The starting design is a nanobody (VHH) modelled against a bacterial Ig-like domain-containing protein from Pseudomonas. All structures and outcomes described here are computed predictions, and none has been tested experimentally.

Target sequence: MVTSQGDDNMATSTQELKAPKIDEPSEGARVENQVRFKGAGVPGATVQITKVEDQHLVLTTLVLADGTWAGTANENLEGLITVSAFQTLNQNTSPASPHRKFTVK

Starting design: EVQLQESGGGLVQAGGSLRLSCAASGSITGNVIYGWYRQAPGKQREVVAVIDTNRNTQYVDSVKGRFTISRDNAKNTVYLQMNSLKPEDTAVYYCNVLEVRLRKLGEWGKGTLVTVSS

Predicted starting complex, target first:
């Protein structure tokens, strides 16, 4: 059978919106301001990164067609930082990602 | 509870401009993220632009350089300035707000229709 079959089926990925992944800063990293974040998510979603302690918003960005997202915190951060991320697509909001800890010099 | 009302849509020729407005009313506290979204006939609603409380903005690639999202905190109003409009921008445009602490989007309104003729 020559018919192209993609096991990469978009319908299988959207029944439940999963937490986005934070790739950078890596766990335990030491970084400088302005802090850059990178990760993965569902194309077309928005990603929100918040401090775990007080839910303060650090960054909002968009997931590109290739499933990646990136952005720079618009405010300076100081010391030991713990963040989590969630993503939103239409009316669906994902659970929070695992915590990510890093230090800003 | 936040209530949102879109306005400013209309018929415009390709290359033209429109400015959409989104008036927010009700109790708005804490960190919120406003967004403009659009739904073309037969397509899923997609995000166009977002703006957070720190005025950080993000745009989908198809509108970068042509559209500008902004907010007026005194009027609780969010704008989408659309320049260099193309027929593929034809859609119903919606605004919405994400309450960050609740991790929850507001209800969708009726939107405002933008039609771009060639």
């Amino acid at each position: 059978m020559v018919t192209s079959q993609g096991d990469d089926n978009m319908a299988t990925s959207t029944q439940e919106l999963k937490a986005p992944k934070i790739d950078e800063p890596s766990e335990g990293a030491r970084v400088e301001n302005q802090v850059r974040f990178k990760g993965a998510g569902v194309p077309g979603a928005t990603v929100q990164i918040t401090k775990v302690e007080d839910q303060h918003l650090v960054l909002t960005t968009l997931v590109l067609a290739d499933g990646t997202w990136a952005g720079t915190a618009n405010e300076n951060l100081e010391g030991l930082i713990t963040v989590s991320a969630f993503q939103t697509l239409n009316q669906n909001t994902s659970p929070a990602s695992p915590h990510r800890k890093f230090t800003v010099k | 509870e936040v209530q949102l009302q879109e306005s400013g849509g209309g018929l415009v020729q390709a290359g033209g401009s429109l400015r959409l407005s989104c008036a927010a009313s009700g109790s708005i506290t804490g960190n919120v993220i406003y967004g403009w979204y659009r739904q073309a006939p037969g397509k899923q609603r997609e995000v166009v632009a977002v703006i957070d409380t720190n005025r950080n903005t993000q745009y989908v690639d198809s509108v970068k350089g042509r559209f500008t999202i902004s907010r007026d905190n005194a009027k609780n109003t969010v704008y989408l300035q659309m320049n260099s409009l193309k027929p593929e921008d034809t859609a119903v445009y919606y605004c919405n707000v994400l309450e960050v602490r609740l991790r929850k989007l507001g209800e969708w309104g009726k939107g405002t229709l933008v039609t771009v003729s060639s």

Residues are numbered sequentially along each chain, not by an antibody scheme. The binder lies across target strands and their neighbouring loops. In CDR1, Asn31 and Ile33 meet target Leu57, and Ile33 also reaches target Gln48 and Thr60. Framework Val47 and CDR2 Val50 and Gln58 gather around target Leu62, while binder Asp52 rests on target Leu57 and the backbone of binder Asn54 hydrogen-bonds to target Asn74. In CDR3, Leu98 and Arg103 share target Phe86, Val100 covers target Leu57, and Leu105 joins framework Trp108 at target Gln91. Each variant is built on, and compared with, the best design so far, called the template.

## Variant 1: Gly30

The glycine 30 to serine variant is predicted to engage the target more strongly than the starting design does. Neither residue makes a lasting target contact from this CDR1 position. Elsewhere, binder Leu98 gains packing against target Thr88, and binder Arg101 against target Gln55. Serine allows less backbone freedom than glycine, so it may act indirectly through the shape of the loop. This variant becomes the template.

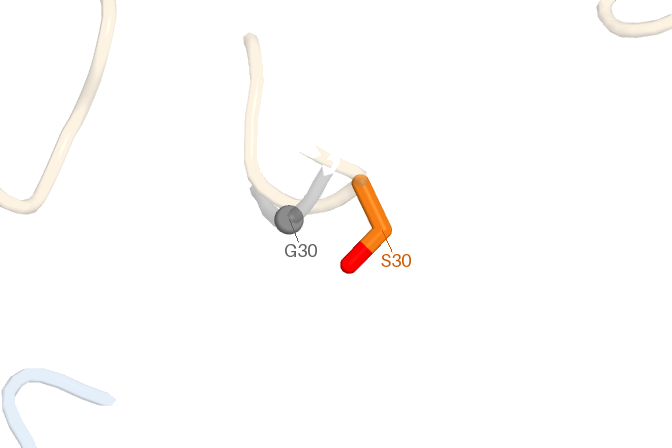
Glycine 30 to serine, with the old residue in gray and the new in orange; target residues, blue in close-ups, are too distant to appear here. Dashes in these pictures mark polar contacts in a single prediction; the discussion ignores those that don't recur across predictions.

## Variant 2: Leu105

The leucine 105 to isoleucine variant is expected to keep about the affinity of the template. In this CDR3 position, leucine only grazes target Thr88, Asn90 and Thr93, whereas isoleucine rests against target Gln91. Binder Trp108 and the backbone of binder Gly106 also gain hydrogen bonds to Gln91. Such bonds may merely replace bonds to water, which would explain their lack of effect. Leu105 stays.

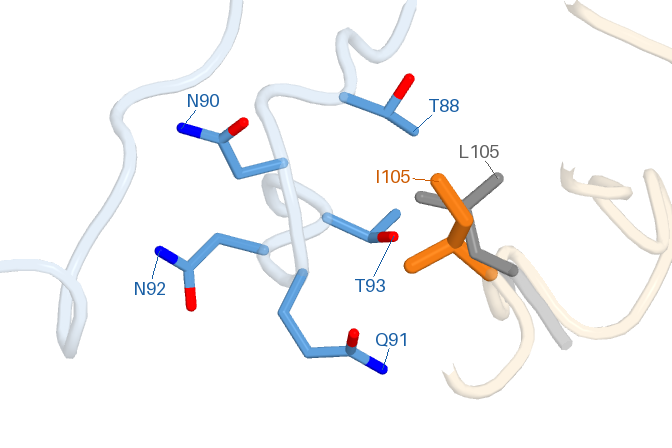
Leucine 105 to isoleucine, with target Thr88 and Asn90 through Thr93.

## Variant 3: Ile33 and Asn56

For isoleucine 33 to valine together with asparagine 56 to lysine, the predicted binding outcome is a gain over the template. In CDR1, Ile33 sits against target Gln48, Leu57 and Thr60, while the shorter valine only brushes the latter two. In CDR2, Asn56 hydrogen-bonds to target Asn74, and the longer lysine reaches the backbone of target Thr72. Relief of crowding or the new bond could be responsible, but the two mutations cannot be separated. Both enter the template.

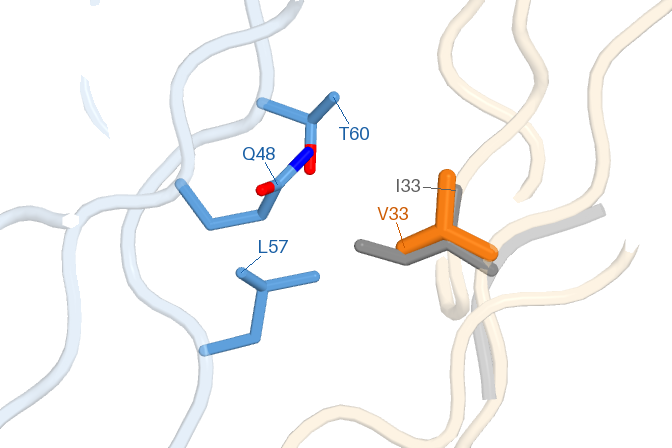
Isoleucine 33 to valine, with target Gln48, Leu57 and Thr60.

## Variant 4: Leu105

The leucine 105 to valine variant is modelled to bind about as strongly as the template. Valine keeps the contact with target Gln91 and adds target Thr88. The hydrogen bonds from binder Gly106 and Trp108 to Gln91 reappear, and binder Thr53 meets target Leu57, but binder Val47 leaves target Thr46. The position seems to accept a smaller aliphatic side chain without benefit, and the template is unchanged.

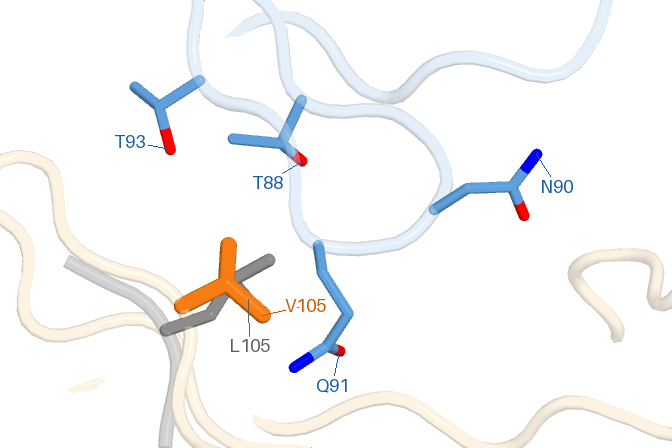
Leucine 105 to valine, with target Thr88, Asn90, Gln91 and Thr93.

## Variant 5: Leu105

Leucine 105 to isoleucine, now alongside Val33 and Lys56, is predicted to leave affinity about where it is. Both isomers lie against target Gln91, and binder Val47 loses its contact with target Thr46. This target loop appears indifferent to how the side chain branches, and the mutation is not kept.

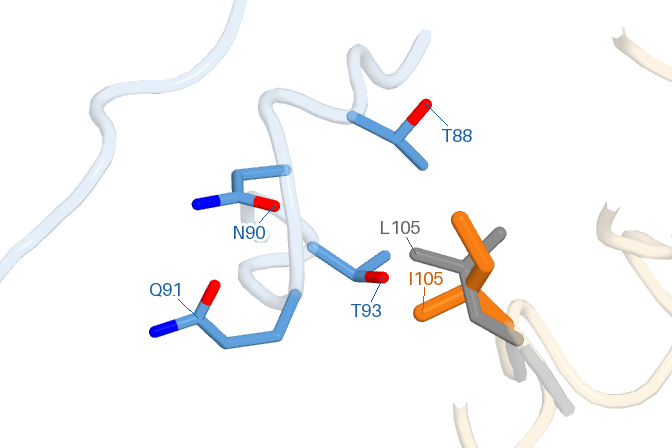
Leucine 105 to isoleucine, with target Thr88, Asn90, Gln91 and Thr93.

## Variant 6: Asp52

The computed binding outcome for aspartate 52 to tyrosine is a large loss relative to the template. The CDR2 aspartate hydrogen-bonds to target Asn74. Tyrosine instead presses against target Leu57 and Asn74, and the binder shifts. Binder Val50 and Gln58 leave target Leu62, and the bond to the target Thr72 backbone passes from binder Lys56 to Gln58. New packing by binder Val33 and Leu105 does not compensate. The ring is probably too bulky here and a poor substitute for the carboxylate, and Asp52 stays.

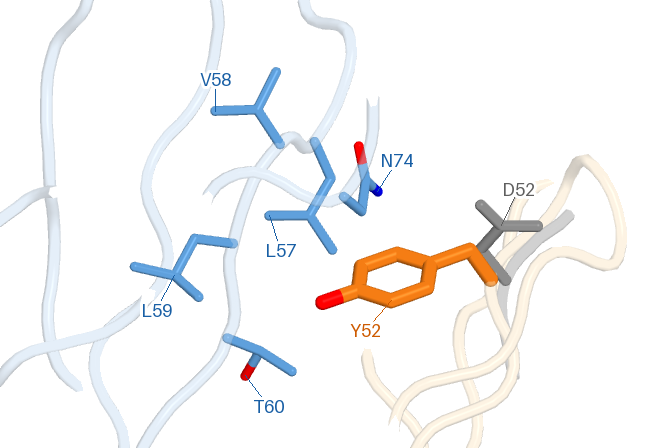
Aspartate 52 to tyrosine, with the old binder laid onto the new pose beside target Leu57 through Thr60 and Asn74.

## Variant 7: Asn54

The asparagine 54 to valine variant is predicted to engage the target more strongly than the template does. Both side chains lean on target Asn74 from CDR2, and the adjacent binder Thr53 now settles against target Leu57. Valine is cheaper to strip of water and its branching restricts the backbone, either of which may help seat the loop. Val54 is carried forward.

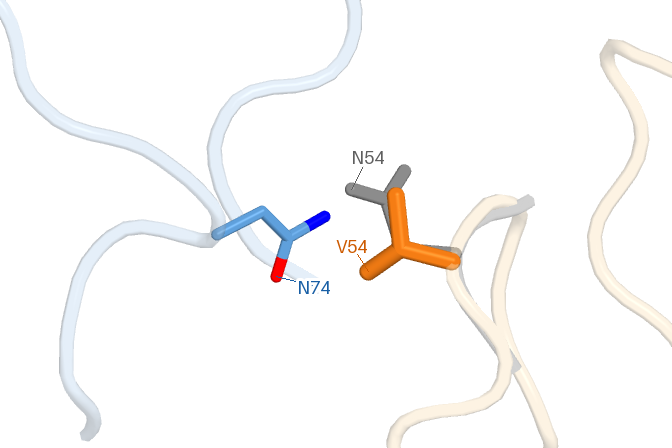
Asparagine 54 to valine, with target Asn74.

## Variant 8: Val100

The valine 100 to threonine variant is expected to lose affinity for the target. Val100 in CDR3 fits against target Leu57, whereas threonine makes only glancing contact with target Gln48, Leu57 and Phe86. The two residues are nearly the same shape, so the likely cost is a hydroxyl replacing a methyl group beside nonpolar side chains. The template keeps valine.

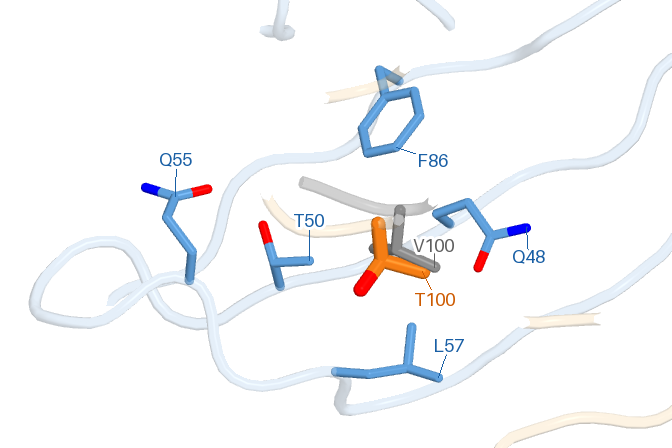
Valine 100 to threonine, with target Gln48, Thr50, Gln55, Leu57 and Phe86.

## Variant 9: Thr53 and Arg101

For threonine 53 to asparagine with arginine 101 to serine, the predicted binding outcome is a wash. Asn53 preserves the CDR2 contact with target Leu57. In CDR3, Ser101 still meets target Gln55 but lacks the arginine's hydrogen bond to the backbone of target Asp54. New hydrogen bonds, from binder Asn31 to the target Gln55 backbone and from binder Arg45 to target Asn90, may offset this, or the lost bond may matter little. Neither mutation is kept.

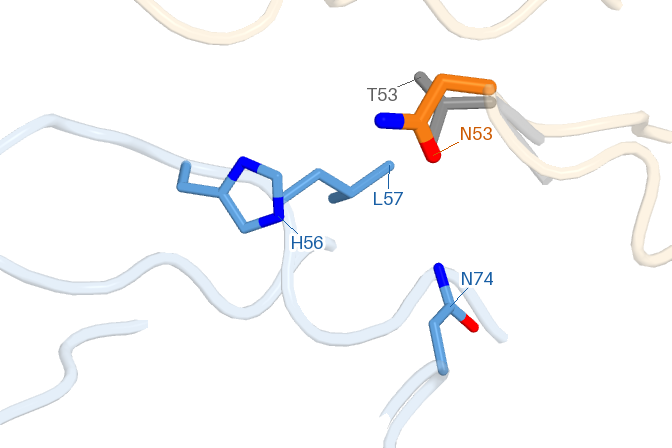
Threonine 53 to asparagine, with target His56, Leu57 and Asn74.

## Variant 10: Thr57

The threonine 57 to proline variant is modelled to engage the target about as strongly as the template does. This CDR2 position has no persistent target contact with either residue, although binder Trp108 gains packing against target Gln91. The backbone apparently accommodates the rigid proline ring but draws no advantage from it. Thr57 stays.

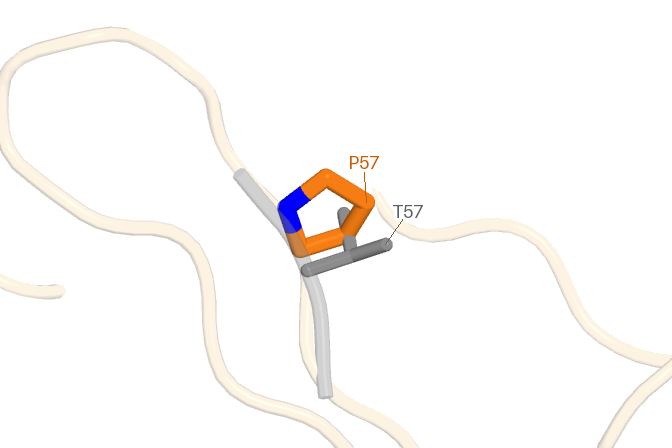
Threonine 57 to proline, with no target residue near enough to show.

## Variant 11: Val100 and Arg103

The variant combining valine 100 to threonine with arginine 103 to glutamine is predicted to lose a great deal of affinity. The contacts explain little of this: the two CDR3 positions still meet target Leu57 and Phe86, respectively, while target Thr88 exchanges binder Leu98 for Leu105. The loss exceeds that of Thr100 alone, which suggests that Gln103 adds a penalty, at least in this pairing. Arginine's long chain and flat, charged tip may suit an aromatic ring better than a neutral amide does. Both mutations are dropped.

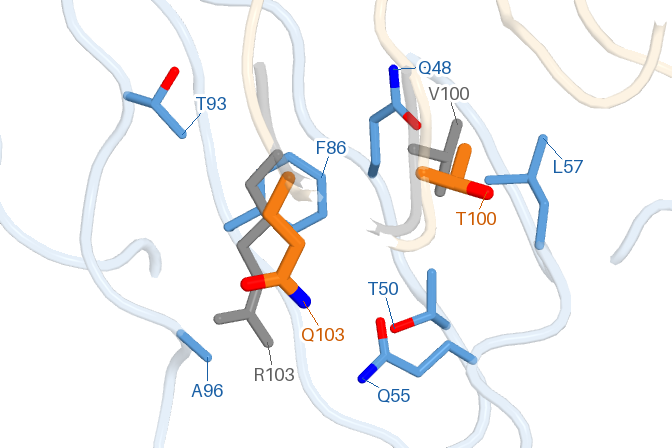
Valine 100 to threonine and arginine 103 to glutamine, with target residues including Leu57, Phe86 and Thr93.

## Variant 12: Arg101

Against the template, arginine 101 to lysine makes no real difference to computed binding. Lysine retains the positive charge and the contact with target Gln55 but gives up the bond to the target Asp54 backbone, while binder Leu105 picks up target Thr88. That bond appears dispensable. The template is unchanged.

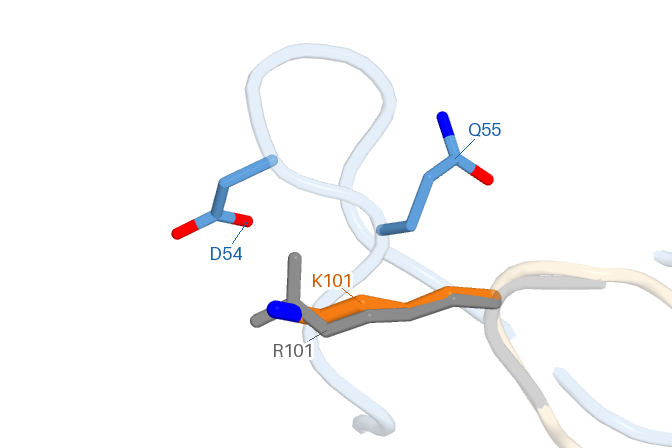
Arginine 101 to lysine, with target Asp54 and Gln55.

## Variant 13: Arg101

The arginine 101 to asparagine variant is predicted to bind about as strongly as the template. Asparagine has no charge, loses the bond to target Asp54 and only skims target Gln55, whose backbone gains a hydrogen bond from binder Asn31. Together with the serine and lysine results, this suggests that neither length nor charge is essential here. Arg101 stays.

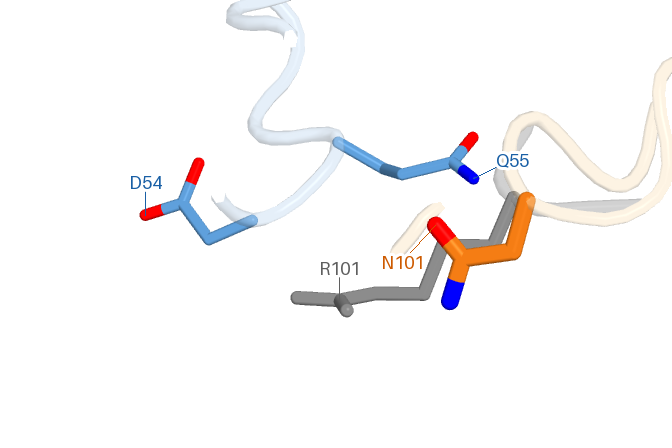
Arginine 101 to asparagine, with target Asp54 and Gln55.

## Variant 14: Asp52

The aspartate 52 to serine variant is expected to lose affinity. Serine forfeits the hydrogen bond to target Asn74 and is left in marginal contact with it and with target Leu57 and Thr60. Binder Thr53 leaves target Leu57 and binder Leu105 leaves target Gln91, though binder Asn31 and Val33 gain contacts. With both a larger and a smaller replacement faring worse, aspartate seems to have the reach and polarity that Asn74 requires, and it is retained.

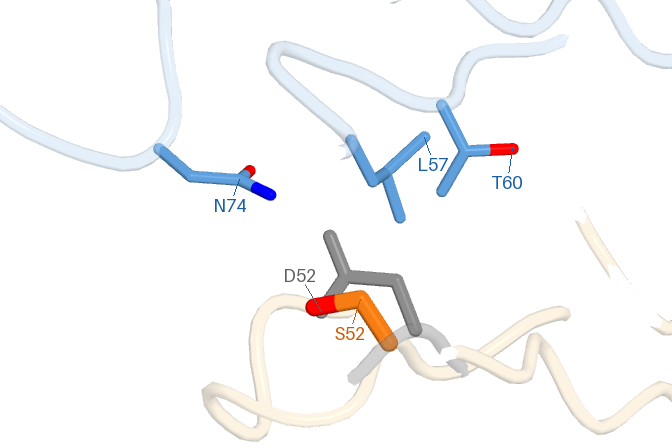
Aspartate 52 to serine, with target Leu57, Thr60 and Asn74.

## Variant 15: Val33 and Leu98

The predicted binding outcome for valine 33 to asparagine with leucine 98 to lysine is a large loss. In the template, Val33 lightly touches target Leu57 and Thr60, and Leu98 nestles among target Gln48, Phe86 and Thr88. The variant cannot be placed reliably on the target, so its contacts are unknown. Burying a charge or an amide in place of hydrocarbon is plausibly costly, but neither mutation can be singled out. Both are discarded.

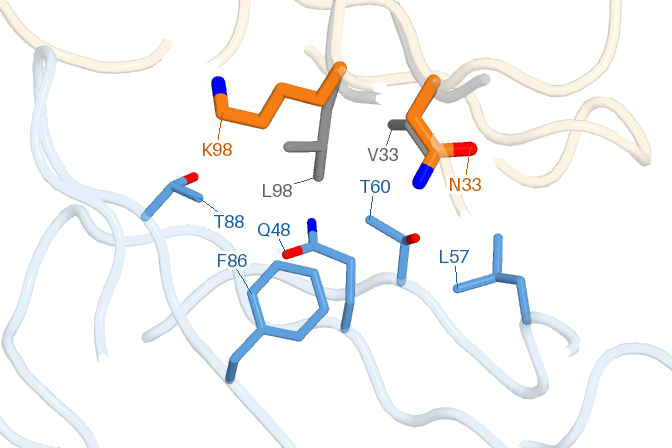
Valine 33 to asparagine and leucine 98 to lysine, laid onto the earlier design's pose beside target Gln48, Leu57, Thr60, Phe86 and Thr88.

## Variant 16: Leu98

The leucine 98 to tyrosine variant is modelled to engage the target about as strongly as the template does. Tyrosine holds on to target Gln48 and Thr88 but not Phe86, and binder Leu105 moves from target Gln91 to Thr88. This CDR3 site apparently has room for a larger uncharged side chain, though it brings no gain. Leu98 stays.

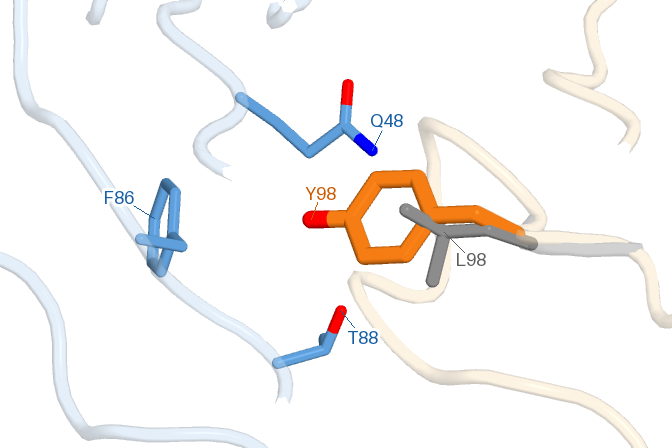
Leucine 98 to tyrosine, with target Gln48, Phe86 and Thr88.

## The final design

The best design overall is variant 7, which is predicted to bind far better than the start, with a confidently modelled interface. It carries glycine 30 to serine, isoleucine 33 to valine, asparagine 54 to valine and asparagine 56 to lysine.

Final sequence: EVQLQESGGGLVQAGGSLRLSCAASGSITSNVVYGWYRQAPGKQREVVAVIDTVRKTQYVDSVKGRFTISRDNAKNTVYLQMNSLKPEDTAVYYCNVLEVRLRKLGEWGKGTLVTVSS

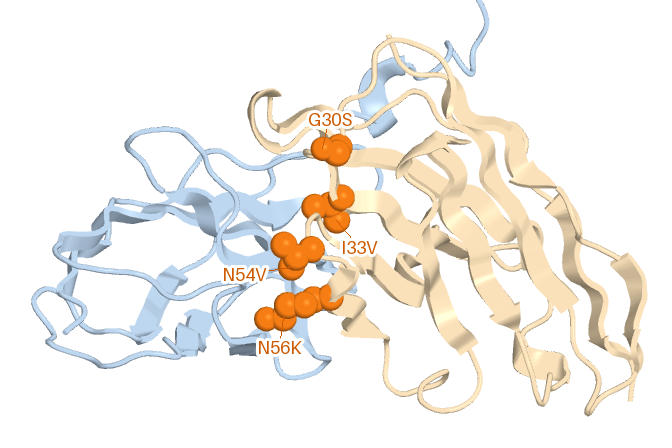
The final complex, with the target in pale blue, the binder in pale orange and the side chains that differ from the start as orange spheres.

## What the target favors

Around target Thr72 and Asn74, the predictions favor a CDR2 that combines hydrogen bonding with compact packing: aspartate at binder position 52 to bond with Asn74, and valine at 54 to lie against it. Lysine at 56, which reaches both target residues, is favored as a pair with valine at 33. Serine is preferred to glycine at 30, probably for an indirect reason.

Over target Leu57 and Phe86, the predictions favor nonpolar valine at binder position 100, a sizeable uncharged residue such as leucine or tyrosine at 98, and probably arginine at 103. Binder Val47, Val50 and Gln58 cover target Leu62, and binder Trp108 meets target Asn90, but no variant tests these positions. Binder position 101 accepts several polar residues, 105 accepts leucine, isoleucine or valine, and extra hydrogen bonds to target Gln91 come with no predicted gain.

The changes to avoid, on these predictions, are a bulky ring or a short serine at binder position 52, threonine at 100 (especially with glutamine at 103), and the pairing of asparagine at 33 with lysine at 98.